The binder covered a surface of the Komagataeibacter UPF0102 protein GLUCOINTEAF2_0202038 made up of one face of a helix, a nearby strand and the loops around them. Small and aromatic side chains lay there among amides and charged groups.

Target sequence: MTQQDARPAQTGRQRRGRRAFSDGMAAERLAIADLQARGWRVLLHRARTRWGEVDIVALRAGCLMFAEIKARPSLLAAGEAIRPSQVARIMNAAQFLCAANPDWAYDSIRFDVGAVLPGNVVEWIPDAFRQY

The binder was a nanobody, with this starting sequence: QVQLQESGGGLVQPGGSLRLSCAASGSILSAFFFGWYRQDPGKGRELVALIFATGGPYYAGSVKGRFTISRDNAKNTVYLEMSSLKPEDTAVYYCNALKIGASGGLRSFWGQGTQVTVSS

Here is the predicted structure of the unmutated complex.
């Protein structure tokens, strides 16, 4: 959990907050459009639970995908942005969402990272959250 | 294959207590979660309580403080201890587990249900 910070510095706080919000929202919308174009049915966007928020939940051909979206300069950078503690929280959130939605029809679950790269290109790291 | 068998339901007066059991035929150690659900006739199943391998339990608001979910891994059994029962708790209670199935994907396993009736 990121500590709440009192930020009196107007320029730094304003620029940082505005950029992070703008990147996240725009990136998620691009990722959703890309998933829909690939035949995914988006079930939830920004699904909040006690264990955290999952950016996208989508279903296609019996595969239930839980996706985190990162706006980064490269696919490698997007993959490296996921920390072990975030993986655990996303996994717990996904387990709750599955339990809370027993009518979802799937036979497999996958955790993906969607990378939104320069030029509004969306690339995917499938199965990015497996514990190996 | 995992099979789930609920037991412990019955008729009880308002304010009474019951303990439901869900016995699994296979190991529960690989399950992502176990959940108790309940269903009124003609309605969908409502999540009542949920237990994770590593997280604290979840309870629906209508039962929080009255119901306790727990598990005994050695007995492959999940419990729902219900106290201060109310007429609106009357339902068929189902046990559910999400775990890796024989095909390698995650699969949901349901028991047959046990009836709980709270009536004077």
């Amino acid at each position: 959990m990121t500590q709440q910070d009192a930020r009196p510095a107007q320029t730094g706080r304003q620029r940082r907050g505005r950029r992070a919000f703008s990147d996240g929202m725009a990136a998620e919308r691009l990722a959703i459009a890309d998933l829909q174009a690939r035949g995914w049915r988006v079930l939830l966007h920004r699904a909040r639970t006690r264990w955290g928020e999952v950016d996208i939940v989508a279903l296609r051909a019996g595969c239930l995908m839980f996706a985190e979206i990162k706006a980064r300069p490269s696919l490698l950078a997007a993959g490296e942005a996921i920390r072990p503690s975030q993986v655990a929280r996303i996994m717990n959130a996904a387990q709750f969402l599955c339990a809370a939605n027993p009518d979802w029809a799937y036979d497999s679950i996958r955790f993906d990272v969607g990378a939104v790269l320069p030029g509004n290109v969306v690339e995917w790291i499938p199965d990015a959250f497996r514990q190996y | 294959q995992v099979q789930l068998q609920e037991s412990g339901g019955g008729l009880v007066q308002p304010g009474g207590s019951l303990r439901l059991s869900c016995a699994a035929s296979g190991s529960i150690l690989s399950a992502f979660f176990f959940g108790w659900y309940r269903q009124d006739p003609g309605k969908g199943r409502e999540l009542v309580a949920l237990i994770f391998a590593t997280g604290g339990p979840y309870y629906a608001g209508s039962v929080k403080g009255r119901f306790t979910i727990s598990r005994d891994n050695a007995k492959n059994t999940v419990y729902l201890e219900m106290s201060s029962l109310k007429p609106e708790d009357t339902a068929v209670y189902y046990c559910n587990a999400l775990k890796i199935g024989a095909s390698g994907g995650l699969r949901s396993f349901w028991g047959q249900g046990t009836q709980v009736t709270v009536s004077s």

Numbering runs sequentially along each chain and follows no antibody convention. All structures were computed, and every shift in binding was a prediction, with nothing measured. Each trial altered the best design so far, called the template.

## Trial 1: Position 57

Changing the binder's Pro57 to Thr, in CDR2, left predicted affinity about the same. Threonine frees the backbone from proline's ring and adds a hydroxyl, but neither version could be placed reliably on the target. The starting design remained the template.

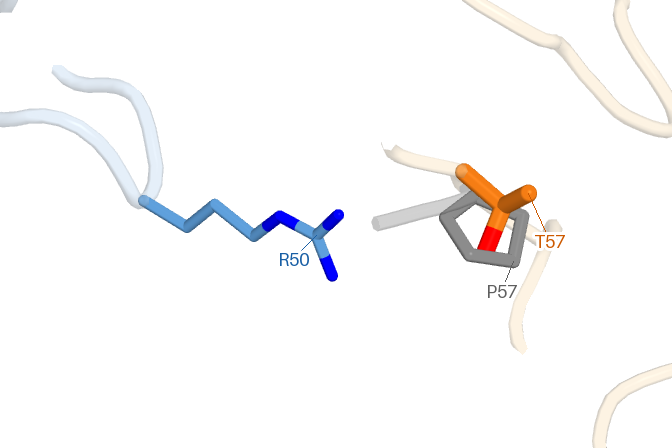
Pro57 to Thr beside target Arg50, with the old side chain gray, the new one orange and the target's residues blue. Throughout, dashed lines are the polar contacts of just the one model drawn; only those that persist from model to model count as bonds in the text.

## Trial 2: Position 56

With Gly56 to Gln, also in CDR2, predicted binding was weaker. The loop may have needed glycine's flexibility, but with no dependable pose for either design, contacts could not explain the result.

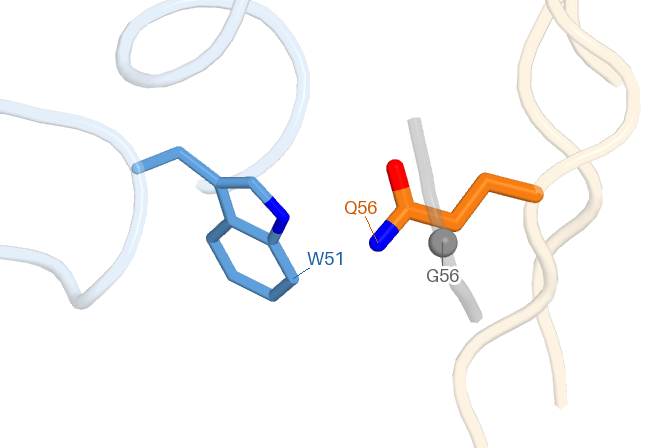
Gly56 to Gln, shown with target Trp51.

## Trial 3: Position 52

Phe52 to Leu, in CDR2, made predicted affinity rise sharply. The binder now took a well-defined pose, with Leu52 against target Trp51 and the helix residues Asn92 and Gln95. A smaller aliphatic side chain probably fitted where a rigid phenyl ring could not. This design became the template.

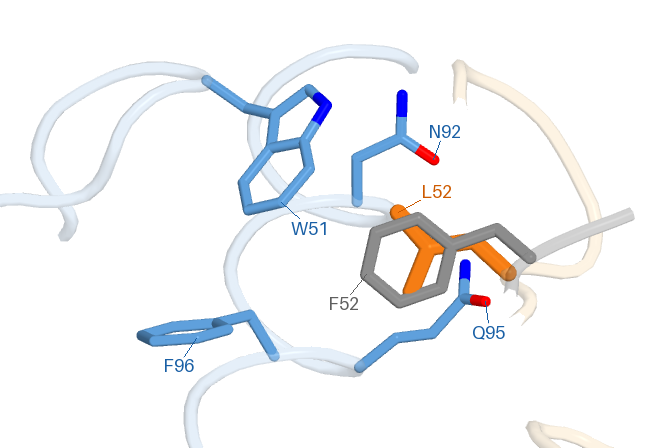
Phe52 to Leu among target Trp51, Asn92, Gln95 and Phe96.

## Trial 4: Positions 32, 52 and 106

Phe32 to Leu in CDR1, Leu52 to Ile in CDR2 and Leu106 to Glu in CDR3 were made together, and predicted affinity fell. Ile52 kept leucine's partners. Phe32, however, had rested on target Ala94, Gln95 and Ile109, while Leu106 had lain along target Tyr106 through Ile109, with a main-chain hydrogen bond to Asp107. Neither replacement held a lasting contact.

The binder's Phe33 also moved from target Cys98 and Ala99 to Gln95 and Gln131. The lost ring and the new charge were both plausible causes, but their effects could not be separated.

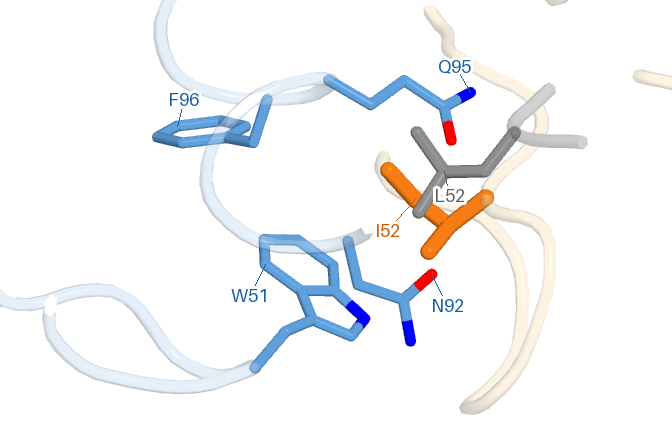
Leu52 to Ile, with target Trp51, Asn92, Gln95 and Phe96.

## Trial 5: An amide at 32

Predicted binding was far weaker after Phe32 to Asn alone. The ring had bridged the target's helix, at Ala94 and Gln95, and its strand, at Ile109. Without it the binder had no reliable placement, suggesting that a short polar amide could not fill this largely nonpolar space.

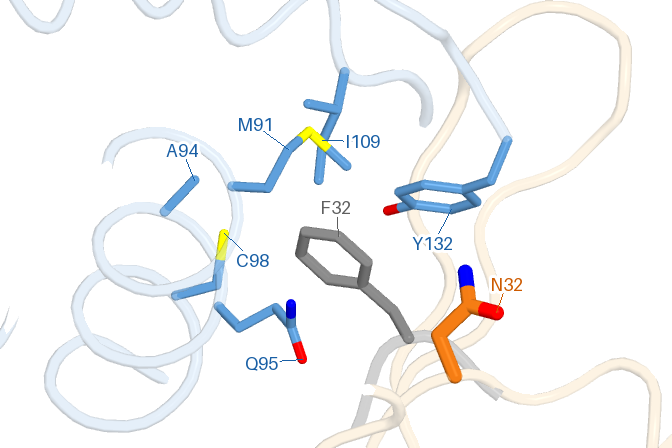
Phe32 to Asn, laid onto the template's pose near target Ala94, Gln95 and Ile109.

## Trial 6: A thioether at 32

Phe32 to Met gave a much lower predicted affinity, and the pose again became uncertain. Since methionine is nonpolar, hydrophobicity alone seemed insufficient here. The space between helix and strand probably called for a broad, rigid surface, and the template kept Phe32.

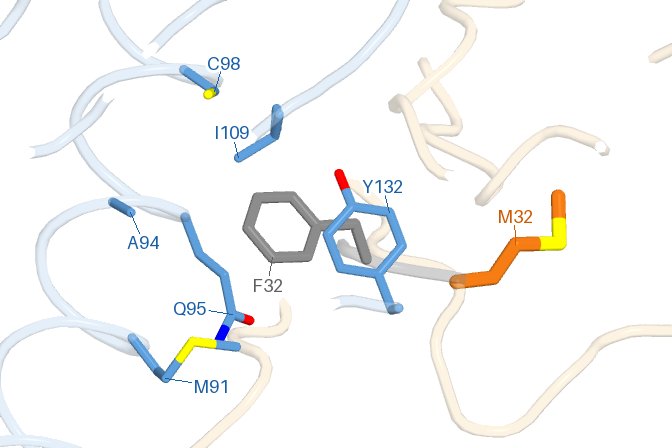
Phe32 to Met, superimposed on the template's pose beside target Ala94, Gln95 and Ile109.

## Trial 7: Position 98

On changing the binder's Leu98 to Tyr, in CDR3, predicted affinity fell steeply. Leucine had leaned on target Tyr106, whereas tyrosine met Ala99 and hydrogen-bonded to the backbone of Gln95. The binder shifted, so that its Phe32 left target Gln95 and Ile109 and its Phe33 left Cys98. The new bond and fresh contacts elsewhere apparently did not repay the disturbance to these rings.

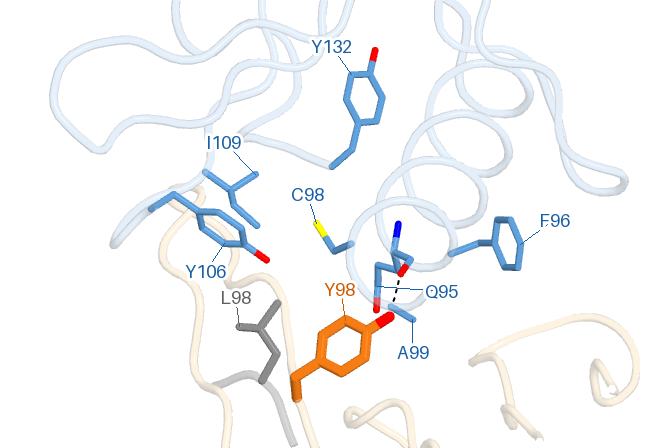
Leu98 to Tyr, with target Gln95, Ala99 and Tyr106.

## Trial 8: Positions 33, 58 and 100

Combining Phe33 to Gln, Tyr58 to Phe and Ile100 to Leu, one in each CDR, made predicted binding much weaker, and no trustworthy pose remained. In the template, Phe33 had covered target Cys98 and Ala99, Tyr58 had met Trp51 and Phe96, and Ile100 had lacked a steady partner. Losing the nonpolar cover on the helix was a likely cause, though it was not isolated.

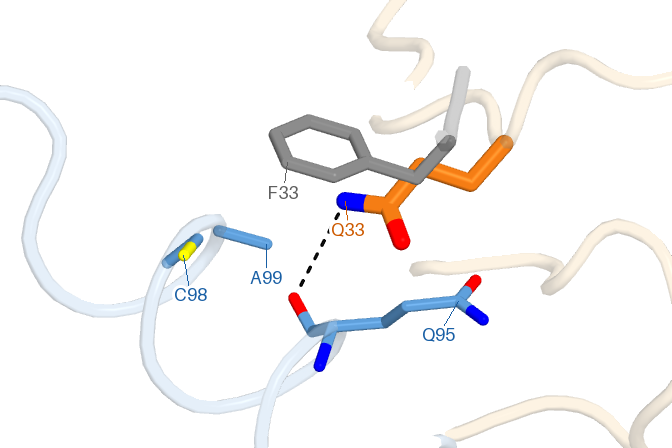
Phe33 to Gln beside target Gln95, Cys98 and Ala99.

## Trial 9: Position 33

Predicted affinity was lower with Phe33 to Arg. Arginine kept the contact with target Ala99 but exchanged Cys98 for Gln95, and the pose moved. Although CDR3 gained contacts with target Ile109, the binder's Phe32 lost Gln95 and Ile109, and its framework Leu47 lost Phe96. A long charged chain seemed a poor substitute for a ring over small helix residues.

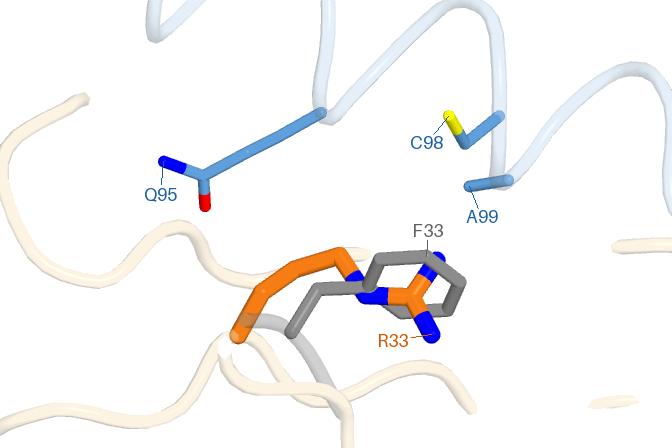
Phe33 to Arg, with target Gln95, Cys98 and Ala99.

## Trial 10: Position 106

Shortening the binder's Leu106 to Val gave stronger predicted binding. Valine kept the packing along target Tyr106 through Ile109 and the main-chain bond to Asp107. The gains lay elsewhere: the binder's Leu47 reached target Ala100, its Ile100 met Ile109, and its Ala102 backbone hydrogen-bonded to Arg130. Valine favors an extended backbone and may have helped CDR3 settle beside the strand. It was carried forward.

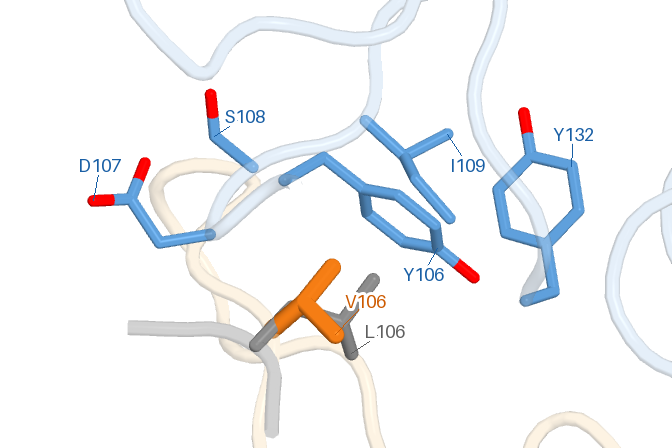
Leu106 to Val alongside target Tyr106, Asp107, Ser108 and Ile109.

## Trial 11: Positions 32, 100 and 105

When Phe32 to Trp, Ile100 to Leu and Gly105 to Arg were combined, predicted affinity rose. Trp32 retained the ring's contacts with target Ala94, Gln95, Ile109 and Gln131, extended to Phe111 and hydrogen-bonded to Gln131. Leu100 only grazed target Ile109, and Arg105, like glycine before it, merely brushed Asp107 and Ser108. The binder's Gly55 lost a backbone bond to target Asn92.

The indole, with its wider face and NH donor, was the likeliest contributor, although it was never tested alone. All three changes entered the template.

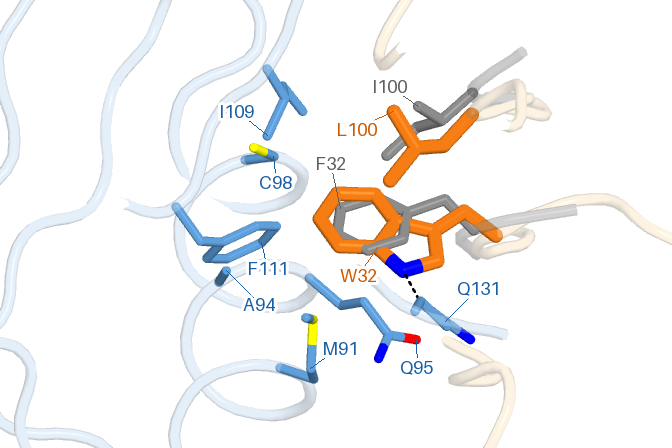
Phe32 to Trp and Ile100 to Leu, with target Ala94, Gln95, Ile109, Phe111 and Gln131.

## Trial 12: Positions 34, 53 and 57

Phe34 to Val, Ala53 to Ser and Pro57 to Thr together gave a higher predicted affinity. Ser53 preserved alanine's backbone bond to target Gln95 and added hydrogen bonds to Gln95 and Gln131, whose amides are natural partners for a small hydroxyl. Position 34 had no steady target contact in either form, and position 57 kept its backbone bond to target Arg50. The contacts pointed to serine without excluding indirect help from the others, and all three changes were kept.

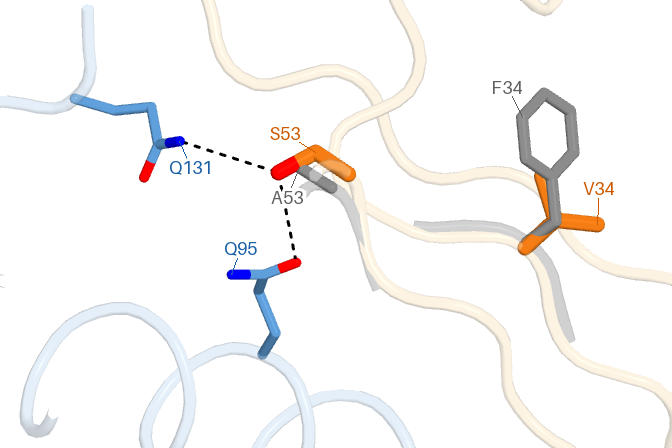
Ala53 to Ser and Phe34 to Val, with target Gln95 and Gln131.

## Trial 13: Positions 33, 53 and 100

After Phe33 to Lys, Ser53 to Asp and Leu100 to Phe, predicted binding was weaker. Asp53 kept serine's hydrogen-bond partners, but Lys33 lost target Cys98. Phe100 spread from target Ile109 onto Ala94, Gln95 and Cys98, while the binder's Trp32 lost Ala94, Gln95 and Ile109. The overlap suggested that the new ring competed with tryptophan for the same surface.

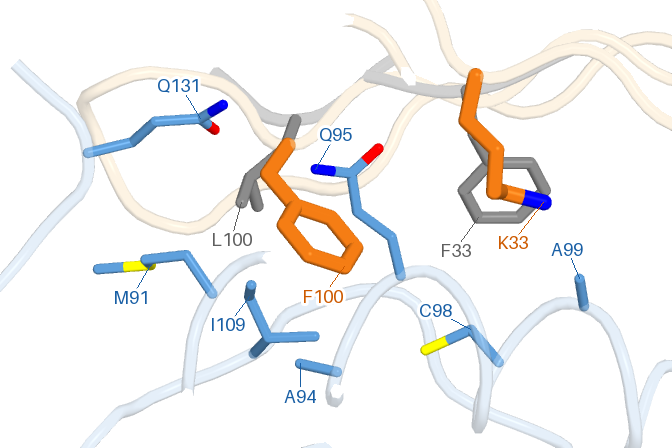
Leu100 to Phe and Phe33 to Lys, with target Ala94, Gln95, Cys98, Ala99 and Ile109.

## Trial 14: Positions 32, 33 and 54

Trp32 to Tyr, Phe33 to Thr and Thr54 to His caused predicted affinity to fall. Tyr32 held none of tryptophan's contacts, and Thr33 replaced packing on the helix with a hydrogen bond to target Gln95. His54 still bonded to target Asn92, but the binder's Leu52 lost that residue and its Ser53 lost the backbone bond to Gln95. An aromatic ring at 32 thus seemed insufficient in itself, at least with its neighbor also changed.

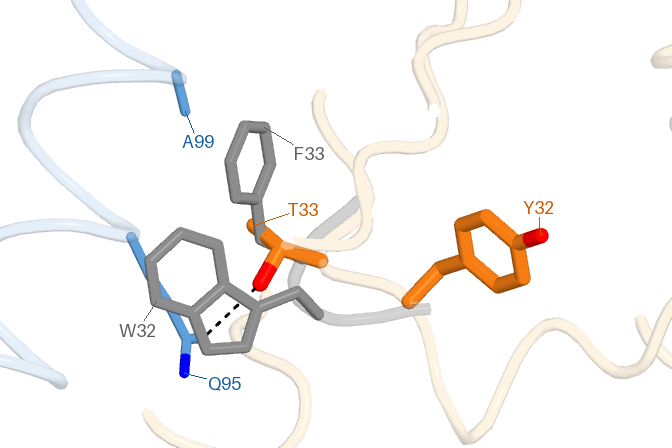
Trp32 to Tyr and Phe33 to Thr near target Gln95 and Ala99, with the template laid onto the new pose.

## Trial 15: Positions 52, 57 and 58

With Leu52 to Met, Thr57 to Lys and Tyr58 to His, predicted affinity was essentially unchanged. Met52 lay against target Trp51, Asn92 and Gln95, as leucine had. Lys57 kept the bond to target Arg50, which needed only the binder's backbone, and His58 stayed on Phe96 while adding Trp51. These CDR2 positions appeared tolerant, but the changes were not adopted.

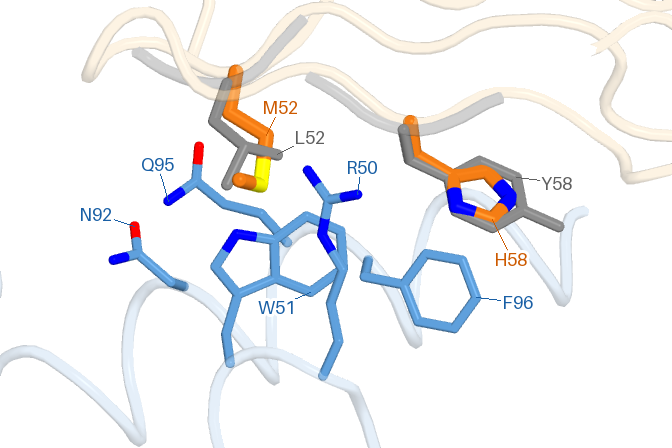
Leu52 to Met and Tyr58 to His, with target Arg50, Trp51, Asn92, Gln95 and Phe96.

## What the predictions favored

The best design came from trial 12, with a confidently modelled interface and far stronger predicted binding than the start. It carried Phe32 to Trp, Phe34 to Val, Phe52 to Leu, Ala53 to Ser, Pro57 to Thr, Ile100 to Leu, Gly105 to Arg and Leu106 to Val.

Final sequence: QVQLQESGGGLVQPGGSLRLSCAASGSILSAWFVGWYRQDPGKGRELVALILSTGGTYYAGSVKGRFTISRDNAKNTVYLEMSSLKPEDTAVYYCNALKLGASGRVRSFWGQGTQVTVSS

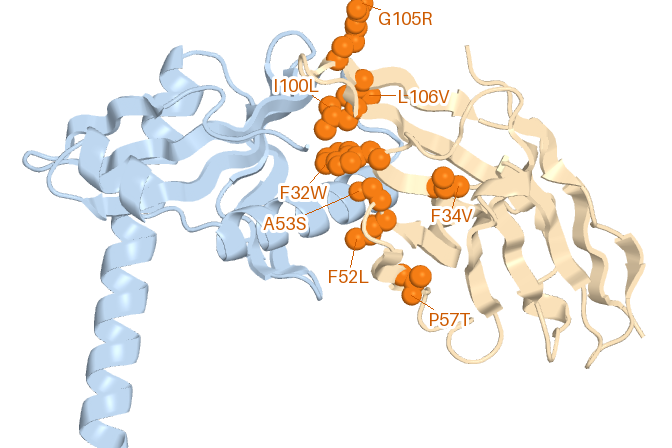
The final complex, with the target pale blue, the binder pale orange and side chains that differ from the start as orange spheres.

The predictions favored a largely nonpolar cover for the target's helix. In CDR1 this meant a broad ring at 32, tryptophan in the best design, bridging helix and strand, and phenylalanine at 33 over target Cys98 and Ala99. CDR2 did best with a flexible nonpolar residue such as leucine at 52, and probably benefited from a small hydrogen-bonding group at 53. The binder's Tyr37, Leu47, Leu50 and Trp110 extended the cover across target Phe96, Ala99 and Pro102.

In CDR3, the predictions favored leucine at 98 and compact valine at 106, with the main chain bonded to target Asp107 and Ile109. They argued against smaller, nonaromatic residues at 32, polar or charged ones at 33, phenylalanine at 52, tyrosine at 98 and, less certainly, a ring at 100 or a charge at 106. New contacts brought no predicted gain when they came at the expense of the ring at 32.